Side-chain replacements in a nanobody against Mini-ribonuclease 3

The target is Mini-ribonuclease 3 from Lachnospiraceae.

Target sequence: MEESVKQAAQYSPLVLAYLGDAVYELYIRERILDRGNQPVNRMHGQTVHYVKAETQAKLARYLEPGLTGEESSVFRRGRNAHANTMAKNASMIDYRFATAFEALVGYWRLSGKEERFRDLVGAGLEALEQEERQAHERKRN

Starting nanobody, numbered sequentially rather than by an antibody scheme: QLQLVESGGGLVQAGGSMRLSCAASRNIALLVVGWHRQAPGKQRELVAKILGKSTDYADSVKGRFTISRDNTKNTVYLQMNSLKVEDTAVYYCAAYVWLDGEWYWGQGTQVTVSS

Backbone model:
Amino acid sequence: MEESVKQAAQYSPLVLAYLGDAVYELYIRERILDRGNQPVNRMHGQTVHYVKAETQAKLARYLEPGLTGEESSVFRRGRNAHANTMAKNASMIDYRFATAFEALVGYWRLSGKEERFRDLVGAGLEALEQEERQAHERKRN
Amino acid sequence: QLQLVESGGGLVQAGGSMRLSCAASRNIALLVVGWHRQAPGKQRELVAKILGKSTDYADSVKGRFTISRDNTKNTVYLQMNSLKVEDTAVYYCAAYVWLDGEWYWGQGTQVTVSS
Repeated sequence: MEESVKQAAQYSPLVLAYLGDAVYELYIRERILDRGNQPVNRMHGQTVHYVKAETQAKLARYLEPGLTGEESSVFRRGRNAHANTMAKNASMIDYRFATAFEALVGYWRLSGKEERFRDLVGAGLEALEQEERQAHERKRN
Repeated sequence: QLQLVESGGGLVQAGGSMRLSCAASRNIALLVVGWHRQAPGKQRELVAKILGKSTDYADSVKGRFTISRDNTKNTVYLQMNSLKVEDTAVYYCAAYVWLDGEWYWGQGTQVTVSS
């Protein structure tokens, strides 16, 4: 356990994000399936909404203040992994935060921190869904 | 938008225990909530924080302090055991409201640990 944590932190942030991309998408697909059987095209559309960089960036911003010291280091390294490219627009800023989020997910996976991953990402997804409901209600007014 | 009110501070002998409470004006179940402290002449430092079921502690308080949350009462607690004189500080409750991008702070409660 402790040796796995040390090795996870030694991977480059892009390698962690490579793994985290798959782990997060699998989690999202399982979450969508848990809501009931649906046509696969509808499930695919729902998956895209949750895995796109904009959504991952919102999760990153939600989670950042709650991270431990080591997690914050992984997160910052992931956000800065594209240091050779300057952020030029909102899309690039979202991409950097999405990379930070995916690096964190990869870190949790390699560290065996499944419960922390599910707890924190679950809370983040609930917060996003609450925001979306509130935004919809404002439009109706 | 969010108001936080600390209570439970006071004077306690070294080795003793004390429980701080932080009452929030709205639901805090999905917020990052924590306790910070500022000792005389020092900068404010994180003591403990909670998000979901996950907790994090400063090294200096691990094993002695426990943060917890009662979402039905919109209240966060800090249980402080085995108190030391160096734990003397003003303790602040803080919560991060993600949609605002802002931390909200209480006014603080004094904890004084005497030898």

Every structure and every effect on binding described here is a computational prediction, not a measurement.

Design 1. L30N changes a CDR1 leucine that lies against target A123, E126 and A127 and hydrogen-bonds through its backbone to target Y62. In the prediction, the replacement appears to compromise binding severely, so the starting nanobody remains the parent. No reliable pose emerges, probably because a polar amide is a poor cover for two helical alanines.

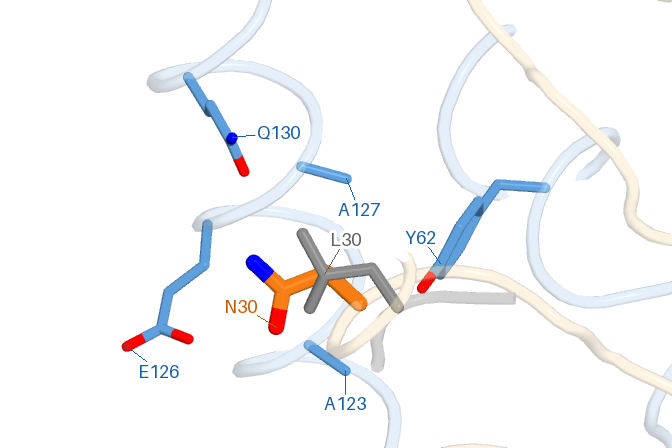
L30N near target Y62, A123, E126 and A127, with the old side chain gray, the new one orange and target residues blue. These views use one predicted model apiece and draw its polar contacts as dashes; the text follows the consensus of the predictions, so the two can differ.

Design 2. L30K puts lysine in place of the same leucine, over target A123, E126 and A127. It appears highly detrimental to predicted binding, and the nanobody cannot be placed with confidence. Lysine could in principle pair with E126, but burying a charge against the alanines likely costs more.

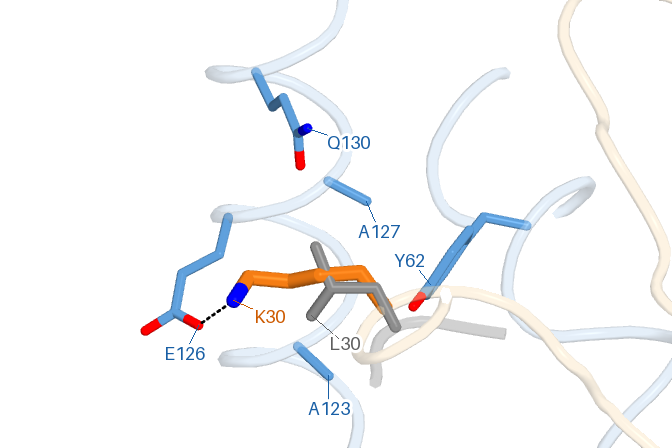
L30K beside target Y62, A123, E126 and A127.

Design 3. W98Y shrinks a CDR3 tryptophan that hydrogen-bonds to the backbone of target K58 and contacts K58, R61, Y62, A127, L128 and E131. For this variant, predicted affinity declines. Tyrosine keeps only target R61 and Y62, and binder L30 loses target A123. The smaller ring seems unable to bridge the two helical stretches.

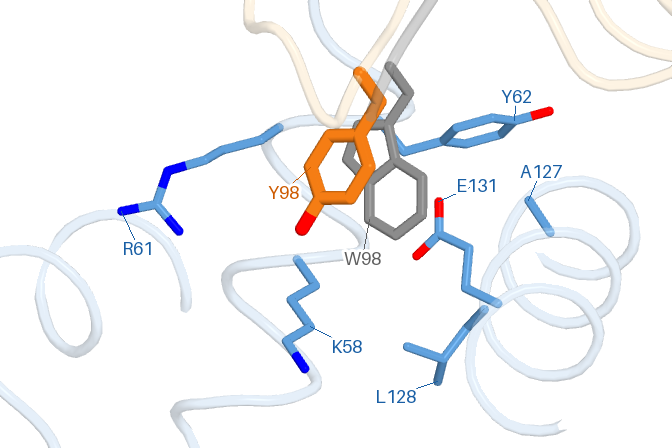
W98Y among target K58, R61, Y62, A127, L128 and E131.

Design 4. L51H, G52R and W98H come together. In CDR2, L51 rests on target Y62 and L120 and G52 grazes D119, while binder W98 spans the target helices. All told, the variant is predicted to bind much more weakly, with no dependable pose. Lost hydrophobic surface or crowding by arginine could be responsible, but the three effects cannot be separated.

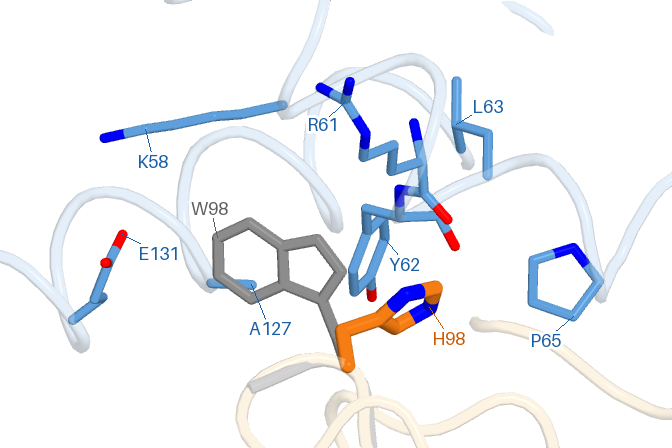
W98H, with the variant laid onto the parent's pose, near target K58, R61, Y62, A127 and E131.

Design 5. K49R alters a CDR2 lysine that hydrogen-bonds to the backbone of target P65 and L67 and leans on G66. Computed affinity goes down. Arginine keeps those contacts and binder D56 gains a salt bridge to target R116, but binder K53 loses target D119 and binder L30 loses target A123. Fitting the bulkier guanidinium may displace other parts of the interface.

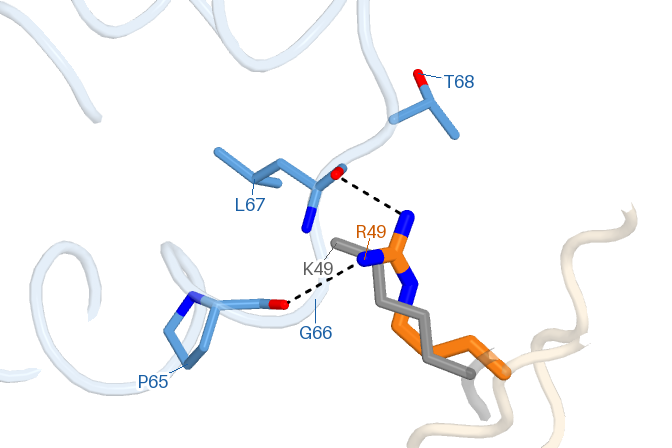
K49R beside target P65, G66, L67 and T68.

Design 6. D56S removes a CDR2 carboxylate that only brushes target L67 and T68. As modelled, this appears to compromise binding badly, and no trustworthy pose results. Such light contacts do not explain so large a loss.

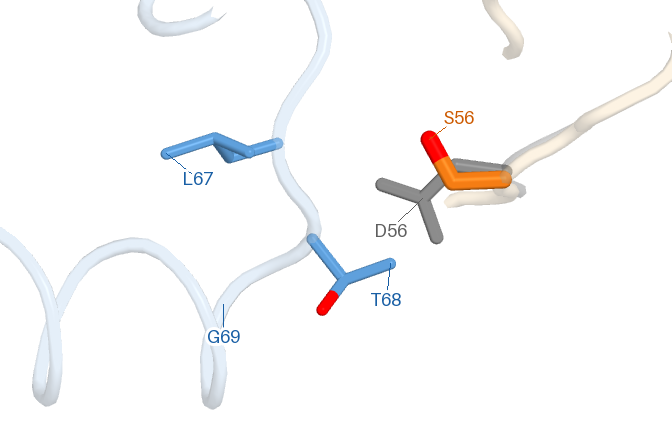
D56S near target L67, T68 and G69.

Design 7. K49H, L51Y and S54Q change three CDR2 contacts: K49 with the target backbone at P65 and L67, L51 with target Y62 and L120, and the hydrogen bonds from S54 to target R116 and D119. The combination appears very detrimental to predicted binding and leaves the pose uncertain. Shorter reach at 49 or extra bulk at 51 and 54 could each contribute.

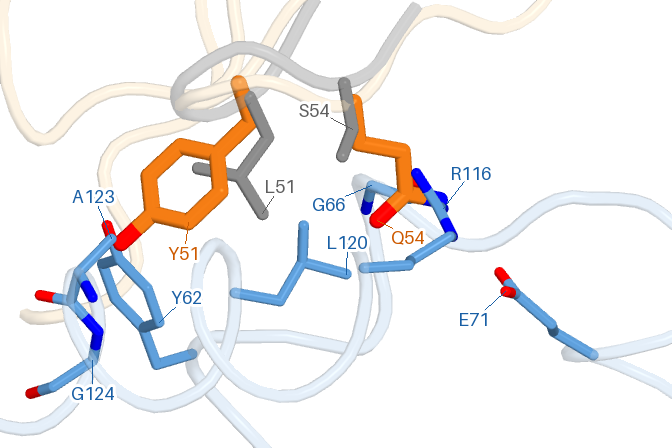
L51Y and S54Q, with the variant laid onto the parent's pose, near target Y62, G66, R116 and L120.

Design 8. L51Y alone replaces the leucine lying on target Y62 and L120. For this variant, modelled affinity falls sharply. The pose shifts, and the tyrosine merely skims target A123. Binder Y96 picks up target K58, R61 and Y62, while binder L30 loses its hydrogen bond to Y62 and its packing on A123 and E126. The ring is probably too large for the leucine's niche.

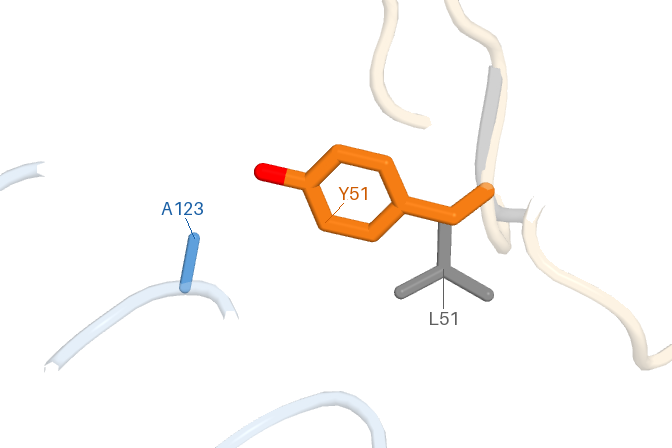
L51Y near target A123, with the parent laid onto the variant's pose.

Design 9. G52A, V97N and D100T alter the glycine that grazes target D119 and two CDR3 residues with no persistent target contact. All told, the variant is predicted to bind more strongly, and it becomes the parent. A52 lightly touches target D119 and A123, while N97 and T100 still make no lasting contact. An effect on loop conformation is possible, but the contacts explain little and single out no replacement.

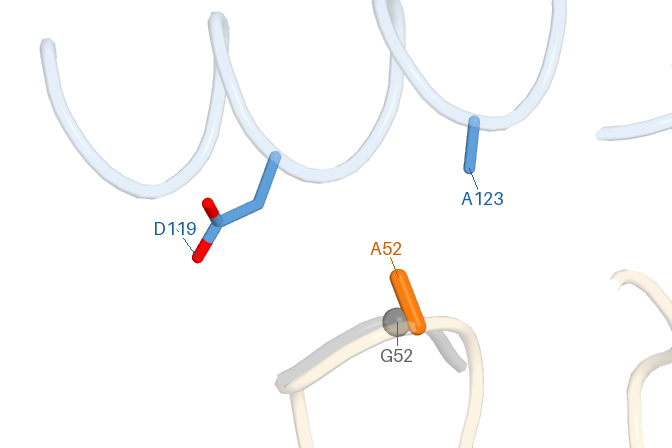
G52A beside target D119 and A123.

Design 10. T100D restores aspartate where the threonine has no stable hold on the target. Computed affinity goes up, giving a new parent that retains A52 and N97. D100 has no steady contact either, and binder S54 loses its hydrogen bond to target R116, so the contacts do not account for the gain. The previous improvement presumably came from G52A, V97N or both.

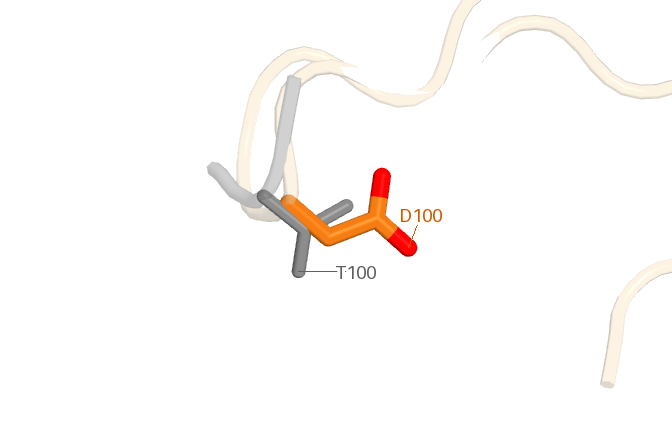
T100D, with no target residue close enough to be drawn.

Design 11. K49H, now on its own, replaces the lysine bonded to the backbone of target P65 and L67. In the prediction, it appears to compromise binding. Histidine packs against target G66 and bonds to that backbone instead, and binder S54 regains target R116. Trading two backbone partners for one suggests that lysine's reach and charge suit these carbonyls better.

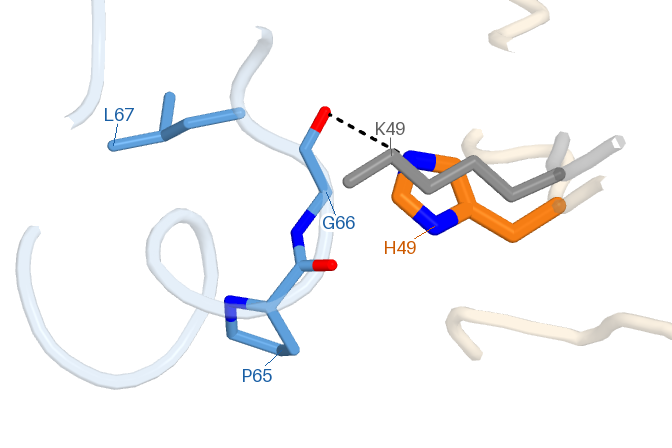
K49H beside target P65, G66 and L67.

Design 12. V32P changes a CDR1 valine that sits on target P65 and G66. It appears strongly detrimental to modelled binding. Proline keeps only P65, binder S54 exchanges its bonds to target D119 for one to R116, and binder D56 comes off target T68, although binder L51 gains target L63. Proline's constrained backbone and missing amide hydrogen may distort the strand next to CDR2.

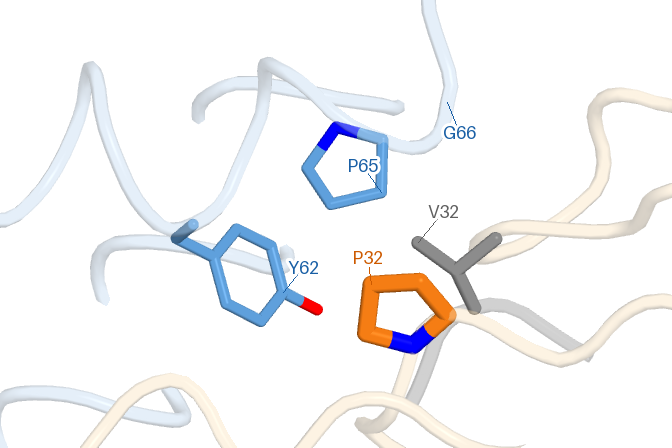
V32P near target Y62, P65 and G66.

Design 13. V32L lengthens that same valine over target P65 and G66. For this variant, predicted affinity improves, and it becomes the parent. Leucine touches the same two residues, while binder W103 loses its contact with P65. Glycine leaves the target backbone exposed here, and the longer aliphatic side chain plausibly covers it better.

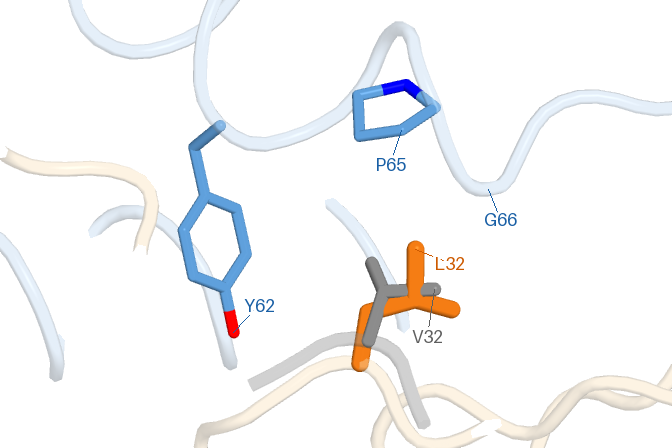
V32L near target Y62, P65 and G66.

Design 14. L32W puts an indole where the new leucine meets target P65 and G66. All told, the variant is expected to bind about as well, and the parent keeps leucine. Tryptophan hydrogen-bonds to the backbone of target L63 and contacts G66 and L120. Binder L51 and A52 gain target A123 and D119 respectively, and binder K49 moves a backbone bond from P65 to G66. However, binder K53 and S54 lose their backbone bonds to D119, so gains and losses seem to cancel.

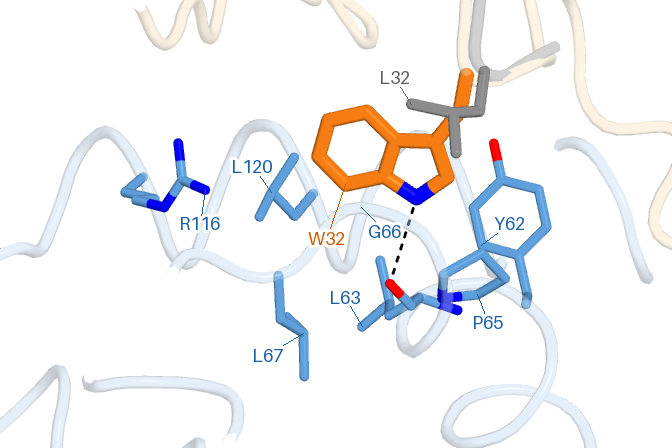
L32W among target L63, P65, G66 and L120.

Design 15. L30I substitutes an isomer for the leucine on target A123, E126 and A127. Computed affinity drops steeply. The backbone bond to target Y62 survives, but only A127 remains as a packing partner. Hydrophobicity alone seems insufficient, and branching nearer the backbone probably gives the wrong shape.

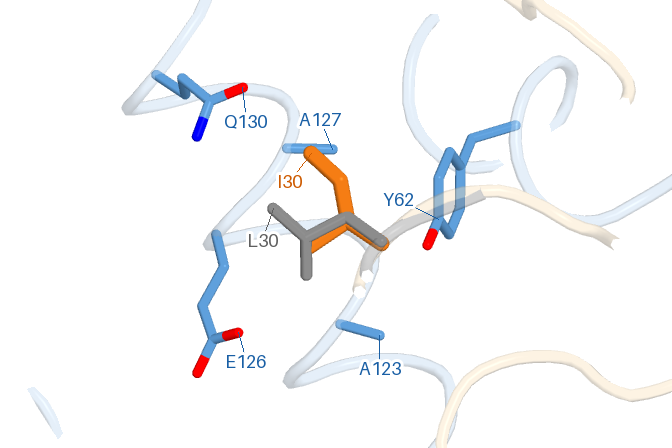
L30I beside target Y62, A123, E126 and A127.

Design 16. L99F enlarges a CDR3 leucine that rests against target E131. As modelled, the replacement appears to compromise binding. Phenylalanine still touches E131, so the contacts offer no clear cause, though a rigid ring may fit less comfortably beside the glutamate.

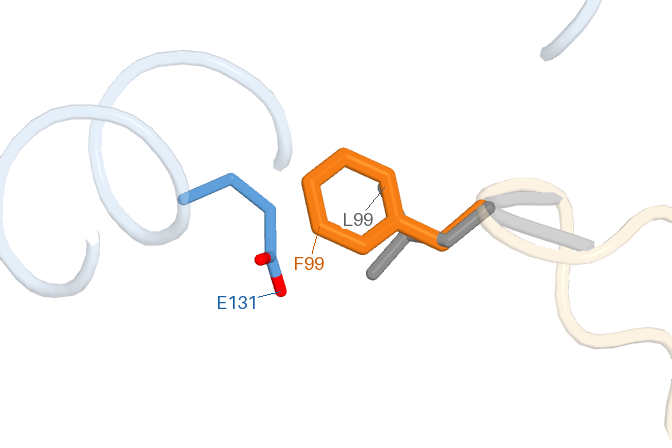
L99F next to target E131.

Design 17. L30G removes the side chain that covers target A123, E126 and A127. It appears severely detrimental to predicted binding. Only the backbone bond to target Y62 persists, which suggests that much of this position's value lies in side-chain packing.

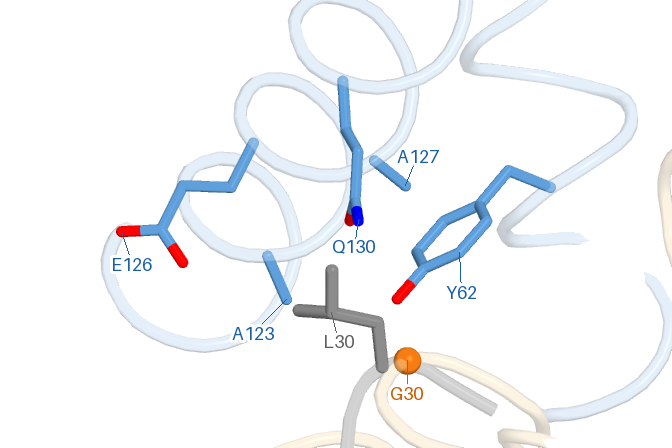
L30G beside target Y62, A123, E126 and A127.

The best overall is design 13, which carries V32L, G52A and V97N. Its interface is modelled with confidence, and its predicted binding is far better than that of the starting nanobody.

Final sequence: QLQLVESGGGLVQAGGSMRLSCAASRNIALLLVGWHRQAPGKQRELVAKILAKSTDYADSVKGRFTISRDNTKNTVYLQMNSLKVEDTAVYYCAAYNWLDGEWYWGQGTQVTVSS

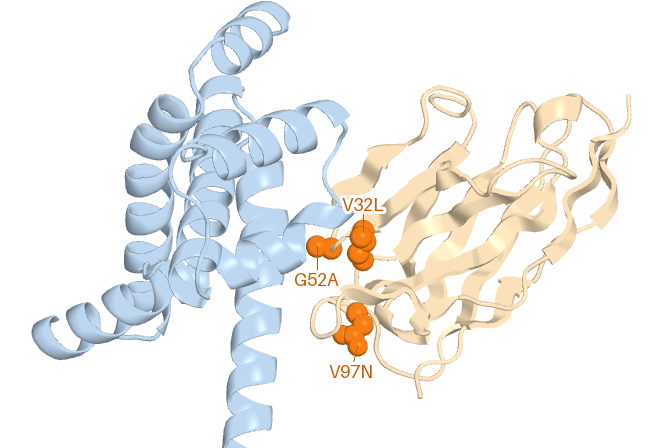
The final complex, with the target pale blue, the binder pale orange and side chains that differ from the start as orange spheres.

Against this target, the predictions favor closely fitted hydrophobic side chains on the helical surface. On the binder, that means leucine at 30 over target A123, E126 and A127, leucine at 51 against target Y62 and L120, and tryptophan at 98 reaching from target Y62 to A127 and L128. Leucine is also preferred to phenylalanine at 99. Binder position 32, over target P65 and G66, has more room, with leucine ahead of valine and tryptophan about level with leucine.

Around that core, the predictions favor lysine at binder position 49 for the backbone of target P65 and L67, and the best design keeps the hydrogen bonds from binder K53 and S54 to target D119. They also favor the binder's aspartates at 56 and 100, and A52 with N97 as a pair, for reasons the contacts leave open. The replacements to avoid are polar, beta-branched or absent side chains at 30, proline at 32, arginine or histidine at 49, and tyrosine at 51 or 98.